Substitutions in a minibinder against a Phycisphaera LEA-2 domain protein

The target is the late embryogenesis abundant protein LEA-2 subgroup domain-containing protein of Phycisphaera mikurensis.

Target sequence: MLVTSMLLPAVAGCGIPRSIGRAVTEGFVERPTIELVDLAVTRRTPEGVAFAATVEMSNPNAVELPLSGIGMTLSVKGLGSFDAPSPPSVSLPPRGSKRMVLRGALPAPVPADATLDGRAYRCAVAATYVPPGELREIGTESGFPLPVTRTSVRGTLGRADAGT

Starting binder: GFKDVTVYVDDDDDDIYIYIYFVRHNGKDKIVIILEKDDETILIVLIDEKGKIVDIDGDKDIDVEIIVN

The predicted pose of the binder on its target:
């Protein structure tokens, strides 16, 4: 799917210096990173299966990095998929990390004694963060979309160390 | 304010989408440029009222050429 630039008469008035900017500005911010630390079944009932995903987000920057939202899409073979709702906002400490738990459930008719270990899954986690400085002020005032960082992990349900 | 903005991305993929926002902040016209790939923001650039890049967020390795008139 292609989403085009909003307005670009690329022609008139050459003569303004071009800028190819890197790293030297005070405002440079590296994206935070997301790691899926654990995915566990937390509850099984005749009506469904509940999951908890523990994610760790890391901030490589020297400034605090507020998150405005975190979302998860989890698909489990034979059970279906769901999107977890956005949790409350948190902030990542400078050059640090935080763990958080994302929860959801699938309405899956699984016998109470059935084993879920070994089922394939795909877990995609996306986080929206607020860049520091002037971009934060503009984003707050203008409502343009905040930046999103994303990861996708495949694995099998079971022991936490199997999720890599 | 600004009349034209052109953005070129030196990348082998056709999967990068470019969004250009003309905004007014503290009484001044500014430009926010956003590059996306696979629903992930890979670069945000803030250009001030004088056409200068004052903030960059994202991947350091993306080569972008921005022309502001």
């Amino acid at each position: 799917m292609l989403v085009t630039s909003m307005l670009l008469p690329a022609v008139a008035g050459c003569g303004i210096p071009r800028s190819i900017g890197r790293a030297v500005t005070e405002g440079f911010v590296e994206r935070p990173t997301i790691e899926l630390v654990d995915l566990a079944v937390t509850r099984r009932t005749p009506e469904g299966v509940a999951f908890a995903a523990t994610v760790e987000m890391s901030n490589p920057n020297a400034v605090e990095l507020p998150l405005s939202g975190i979302g998860m899409t989890l698909s489990v073979k034979g059970l279906g998929s769901f999107d977890a709702p956005s949790p409350p906002s948190v902030s990542l400490p400078p050059r640090g990390s935080k763990r958080m738990v994302l929860r959801g459930a699938l309405p899956a008719p699984v016998p109470a004694d059935a084993t879920l270990d070994g089922r394939a899954y795909r877990c995609a986690v996306a986080a929206t963060y607020v860049p520091p400085g002037e971009l934060r002020e503009i984003g707050t005032e203008s409502g343009f979309p905040l930046p999103v960082t994303r990861t996708s992990v495949r694995g099998t349900l079971g022991r936490a160390d199997a999720g890599t | 304010g600004f009349k034209d903005v052109t953005v070129y991305v030196d990348d082998d993929d056709d999967d990068i989408y470019i969004y250009i926002y003309f905004v007014r902040h503290n009484g001044k016209d500014k430009i926010v440029i956003i590059l996306e790939k696979d629903d992930e923001t890979i670069l945000i650039v803030l250009i001030d009222e004088k056409g200068k890049i004052v903030d960059i967020d994202g991947d350091k390795d993306i080569d972008v050429e921005i022309i502001v008139n």

All structures and binding outcomes here are computed predictions, and none has been measured.

The first mutant is H25Y/T41W. Binder His25 hydrogen-bonds to target Glu137 and Glu141, while binder Thr41 rests against target Pro147 and pairs with the Val148 backbone. The predicted binding verdict: worsened. The mutant cannot be placed reliably. Larger rings may crowd these polar contacts, but neither substitution can be blamed alone.

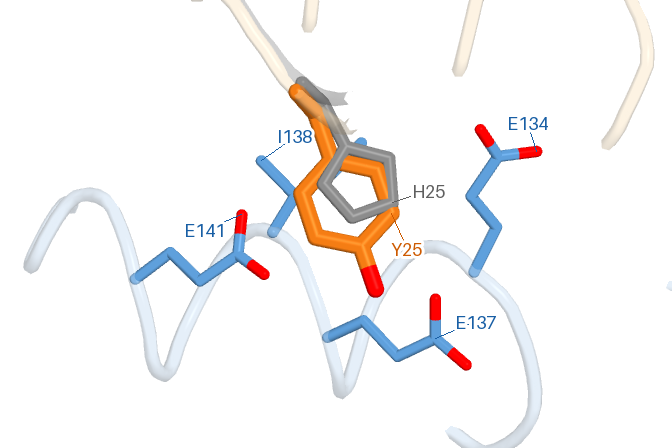
H25Y overlaid on the earlier pose near Glu134, Glu137, Ile138 and Glu141, with the old side chain gray, the new one orange and target residues blue. The close-ups each come from a single predicted structure, whose polar contacts are dashed; a bond that most other predictions lack is treated as absent in the text.

V23I enlarges a binder valine that touches target Ile138 and Ser142. The model returns essentially unaltered binding. Ile23 meets target Ile138 and Phe144 in a shifted pose, and neighboring contacts are both gained and lost, probably an even trade.

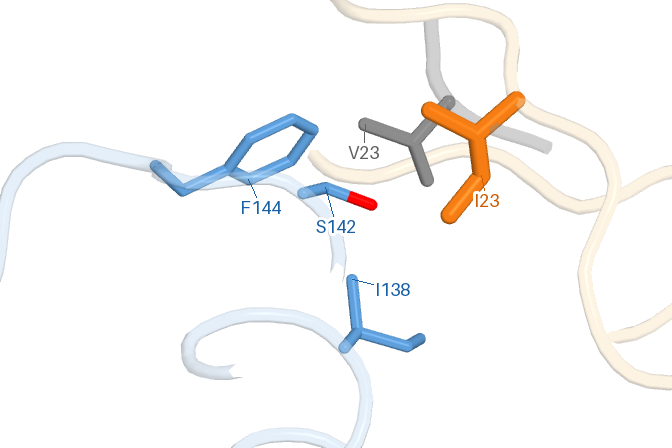
V23I beside target Ile138, Ser142 and Phe144.

K60N replaces a binder loop lysine that lies against target Phe28 and forms a salt bridge with Glu30. Against the incumbent, the starting design, it ties on predicted affinity. Its placement is uncertain, but the tie suggests that this salt bridge is dispensable.

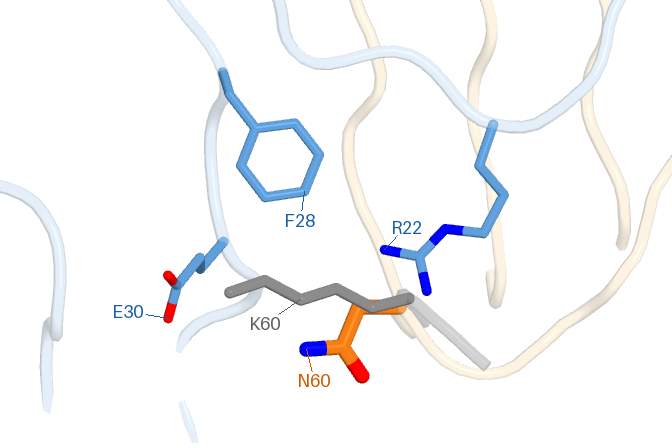
K60N near target Arg22, Phe28 and Glu30.

Y19W changes a tyrosine on the binder's second strand with no consistent target contact. The model suggests little effect on recognition. No dependable pose emerges to show whether the larger ring reaches anything.

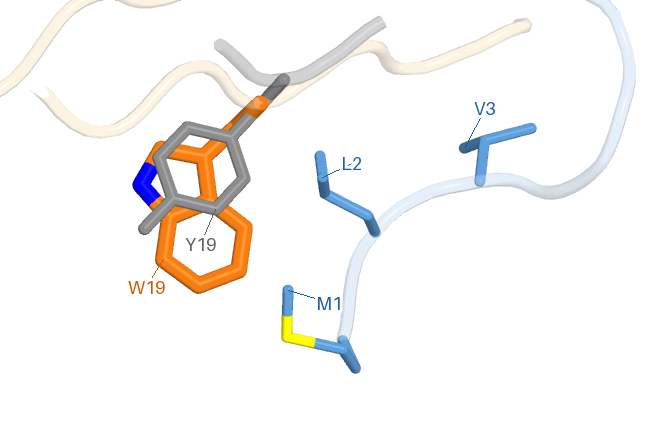
Y19W near target Met1, Leu2 and Val3.

L46S alters a leucine on the binder's fourth strand that nestles against target Glu134, Leu135 and Ile138. The mutant is expected to lose affinity. Its pose is unresolved, but a small, polar serine probably leaves this largely hydrophobic helix face poorly covered.

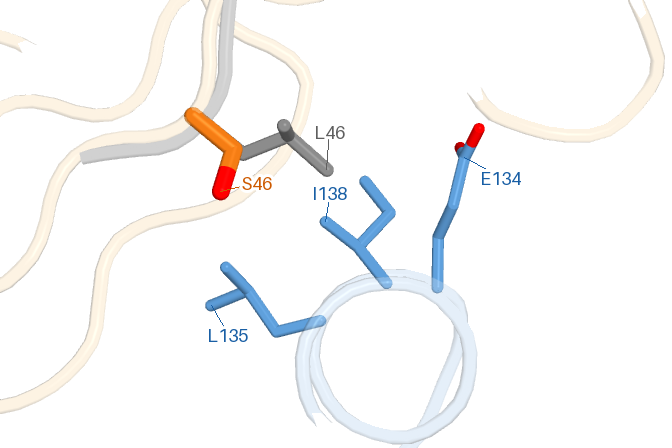
L46S overlaid on the earlier pose beside target Glu134, Leu135 and Ile138.

D63E lengthens a binder loop aspartate that forms a salt bridge with target Arg22. The computed verdict on binding: steady. The pose moves and Glu63 finds no lasting partner, so the original charge pair seems to contribute little.

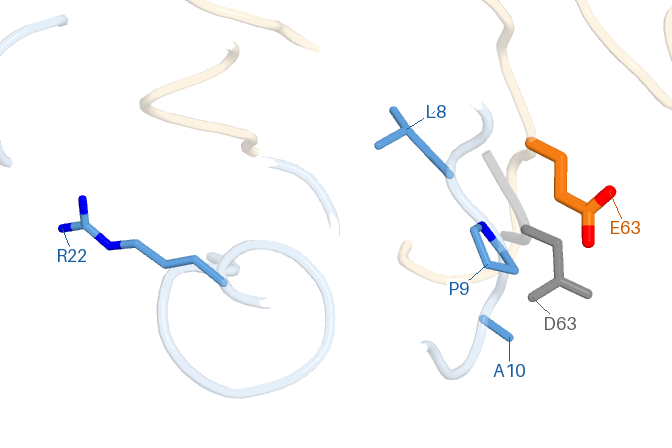
D63E with target Leu8, Pro9, Ala10 and Arg22.

V64I/V68I enlarges valines on the binder's last strand. Val64 grazes target Ser19, Ile20 and Arg22, and Val68 brushes Ile16. Modelled binding is about the same. Neither isoleucine holds a contact as the binder shifts, suggesting that extra bulk here has little to grip.

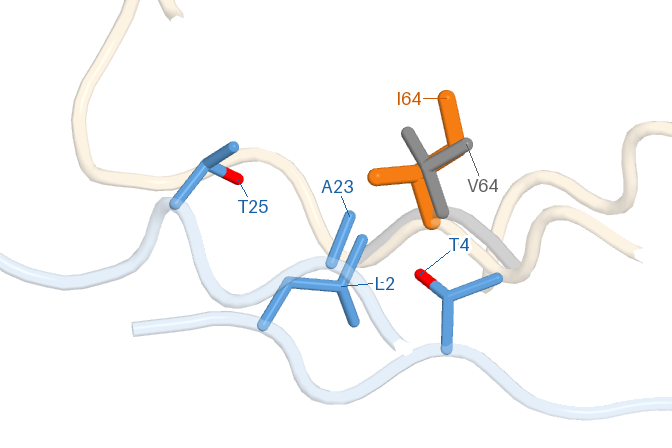
V64I, with the old binder overlaid on the new pose, near target Leu2, Thr4, Ala23 and Thr25.

D4N removes the charge from an aspartate on the binder's first strand that has no regular target partner. The mutant ties with the incumbent on predicted affinity. The pose changes, but Asn4 is equally unengaged, which likely explains the indifference.

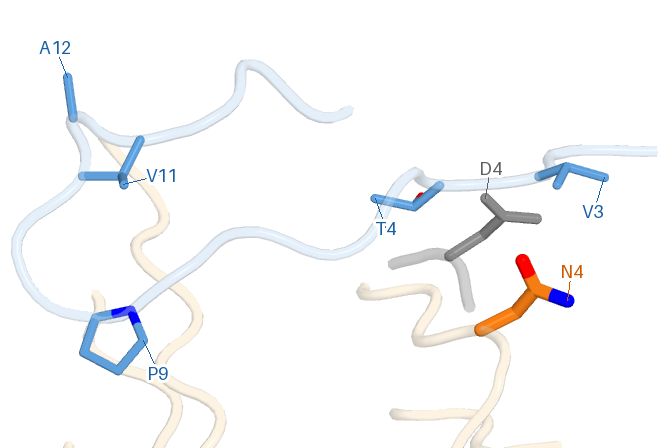
D4N with target Val3, Thr4, Pro9, Val11 and Ala12.

D55E/D63Y changes binder Asp55, which touches target Gly27 and Leu135, along with Asp63, the partner of target Arg22. The model suggests enhanced recognition, and this mutant becomes the incumbent. In the adjusted pose, Glu55 lies against target Leu135 and hydrogen-bonds to the backbone of Glu134 and Leu135, while Tyr63 only skims Ile20. Glutamate's longer reach may suit the start of this helix, where backbone amides can donate hydrogen bonds to a carboxylate. However, neither substitution is tested alone.

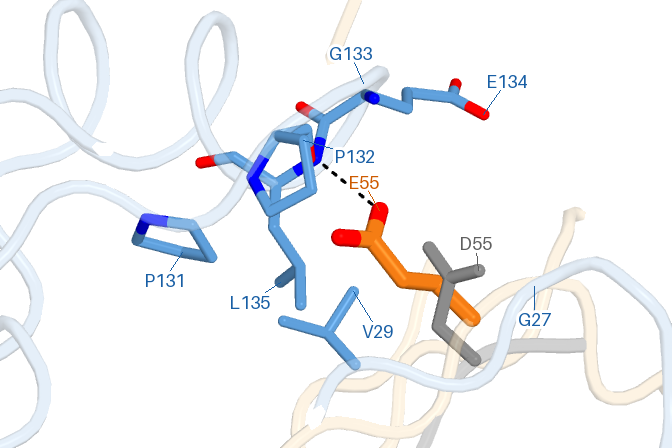
D55E beside target Gly27, Gly133, Glu134 and Leu135.

E40Q neutralizes a binder glutamate that forms a salt bridge with target Arg31 and hydrogen-bonds to Thr149 and the Arg150 backbone. The mutant keeps its predicted affinity. Despite a shift in pose, Gln40 hydrogen-bonds to the same partners, so polar contact may matter more here than charge.

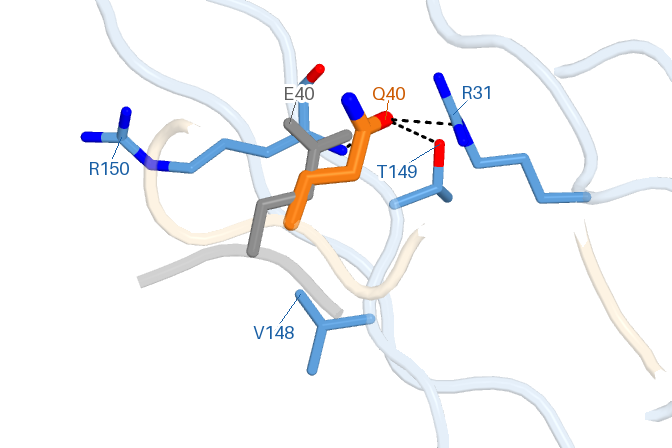
E40Q beside target Arg31, Val148, Thr149 and Arg150.

E36I/K60H replaces binder Glu36, which has no stable target contact, and Lys60, which engages target Phe28 and Glu30. The predicted verdict on binding: worsened. No trustworthy pose is available to explain why. Since K60N is tolerated, losing the lysine is probably not the whole cause, and either new residue could be responsible.

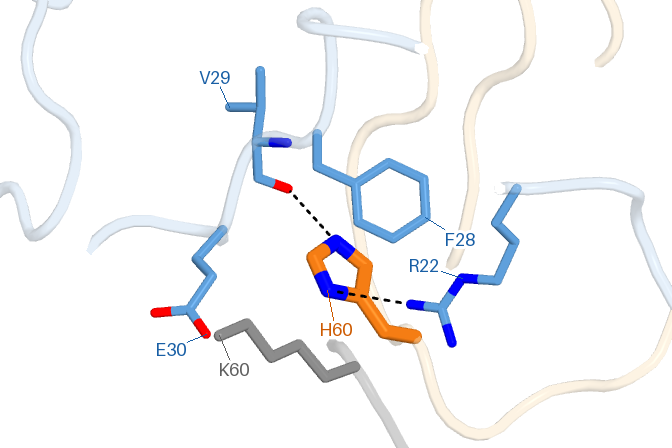
K60H near target Arg22, Phe28, Val29 and Glu30.

I42V trims a binder isoleucine that only brushes target Arg31. The model gives essentially unchanged binding. The pose shifts and Val42 makes the same glancing contact, so the missing methyl group probably did little.

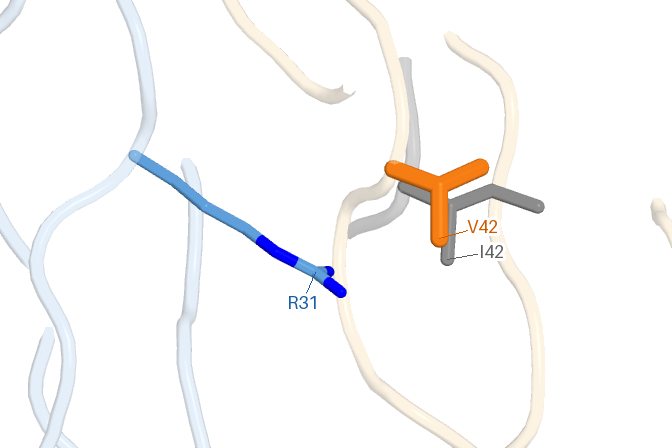
I42V near target Arg31.

T41I/I66K changes binder Thr41, which hydrogen-bonds to the target Val148 backbone through both its main chain and its hydroxyl, and Ile66, which grazes target Arg18. Against the incumbent, the mutant loses heavily on predicted affinity, and its placement is uncertain. Isoleucine, like tryptophan earlier, lacks the hydroxyl, and Lys66 might repel the arginine or disturb the binder's fold. Both Thr41 mutants fare poorly, but each carries another substitution.

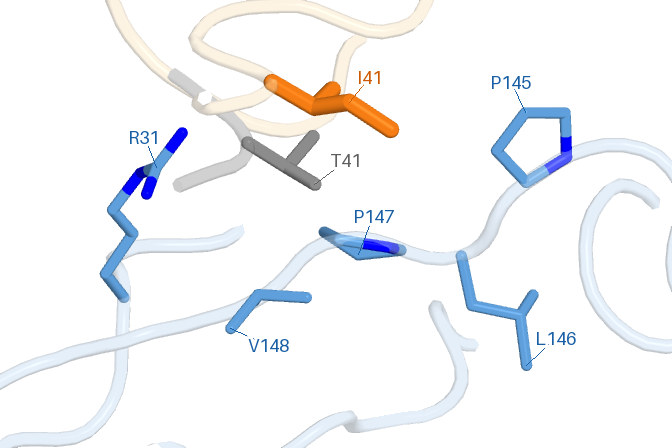
T41I near target Arg31, Pro145, Leu146, Pro147 and Val148.

Y8F removes the hydroxyl from a binder tyrosine in faint contact with target Val11. The model suggests that recognition is unaffected. Phe8 has no consistent partner, and although the shifted pose pairs the backbones of binder Val68 and target Arg18, this apparently adds little overall.

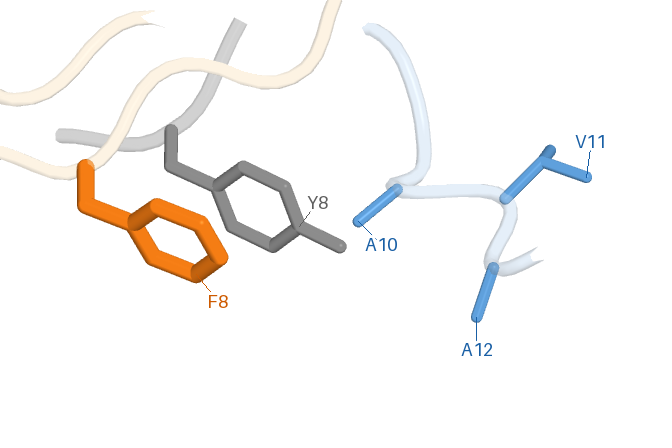
Y8F near target Ala10, Val11 and Ala12.

I56A shrinks an isoleucine on the binder's fifth strand that touches target Phe28 and pairs with the backbone of Gly27 and Val29. The mutant gains predicted affinity and becomes the incumbent. Ala56 retains all those contacts, while binder Leu43, Ile53 and Glu55 newly reach target Ile20, Val24 and Gly133, respectively. Backbone pairing needs no large side chain, and removing bulk may let the surfaces settle together.

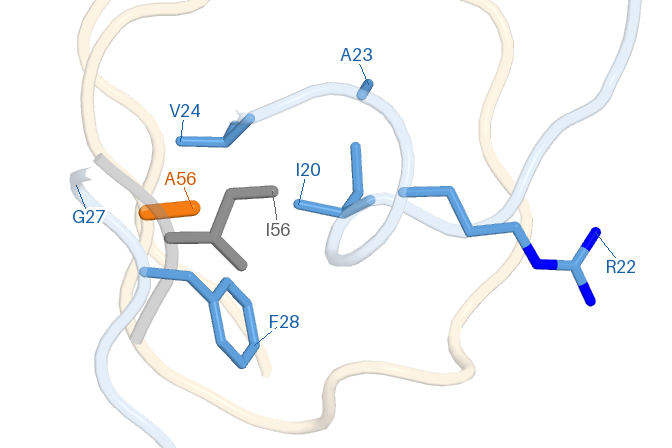
I56A with target Ile20, Val24, Gly27 and Phe28.

V9D puts a charge on the binder's first strand, where Val9 has no persistent target contact. The computed verdict on binding: greatly worsened. Asp9 also has no partner, yet the binder moves and loses contacts with target Ile20, Val24 and Glu134. The effect is presumably indirect: aspartate suits strands poorly and may unsettle the binder's fold.

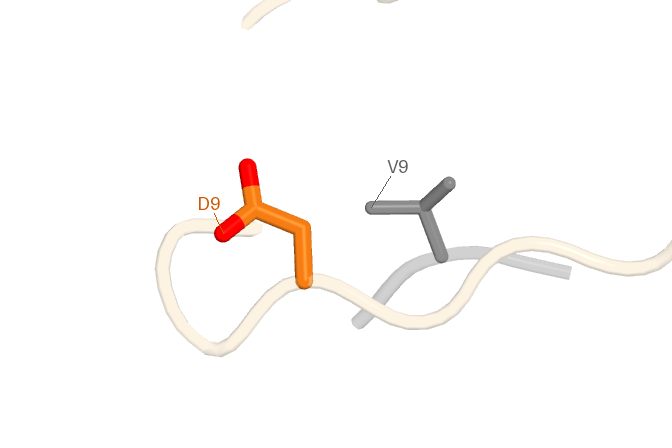
V9D, with the old binder overlaid on the new pose and no target residue close enough to draw.

D57V replaces an aspartate on the binder's fifth strand that rests against target Val29. The model gives greatly improved binding, making this mutant the incumbent. Val57 touches target Val29, Tyr129 and Pro131, a largely nonpolar patch that probably suits a strand-favoring valine better than a carboxylate that must shed water. As the pose adjusts, binder Glu40 gains a salt bridge with target Arg150, binder His25 trades its hydrogen bond to Glu141 for one to Glu134, and some contacts with target Ile138 and Pro145 lapse.

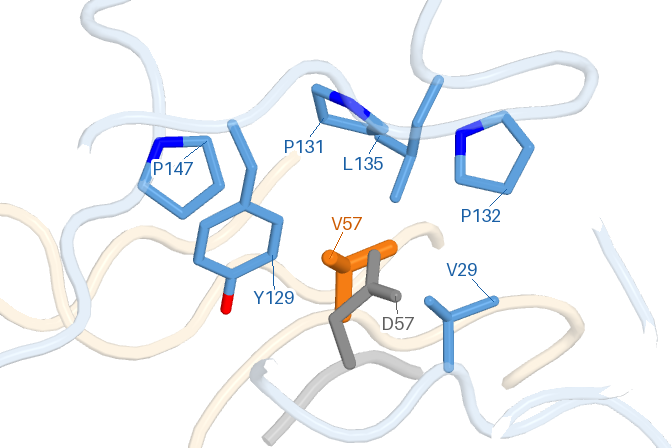
D57V beside target Val29, Tyr129, Pro131 and Leu135.

The best design overall carries D55E/I56A/D57V/D63Y. It is predicted to bind far better than the starting design, with a confidently modelled interface.

Final binder: GFKDVTVYVDDDDDDIYIYIYFVRHNGKDKIVIILEKDDETILIVLIDEKGKIVEAVGDKDIYVEIIVN

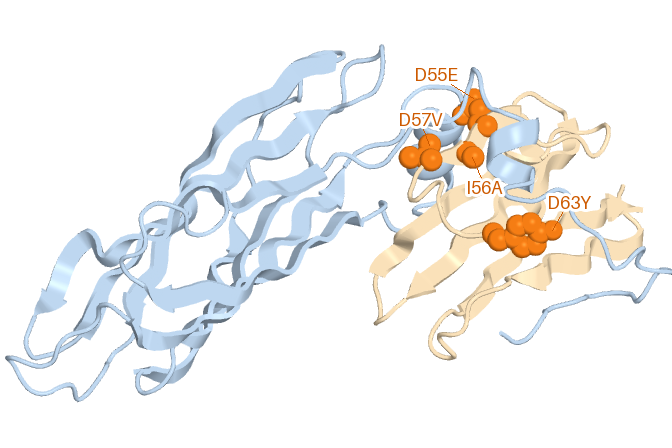
The final complex, with the target pale blue, the binder pale orange and side chains that differ from the start as orange spheres.

For this target, the predictions favor backbone pairing from binder positions 56 and 58 to target Val29 and Arg31, and from position 41 to Val148. Along the binder's fifth strand, they favor a small residue at 56 beside target Phe28 and a branched hydrophobe at 57 against Val29, Tyr129 and Pro131. Glu55, reaching the target's helix backbone, also looks useful, though it is tested only together with Tyr63.

Binder Leu46 should stay hydrophobic against target Leu135 and Ile138. Binder Tyr21, Val23, Val32 and Ile34 cover target Phe144, and position 23 also accepts isoleucine. Binder His25, facing the target's glutamates, and Thr41 are prudent to keep, although the evidence comes from paired substitutions. The charges at binder positions 40, 60 and 63 appear negotiable. The predictions argue against serine at 46, bulk at 56, and aspartate at 57 or at 9, a position that matters even without touching the target.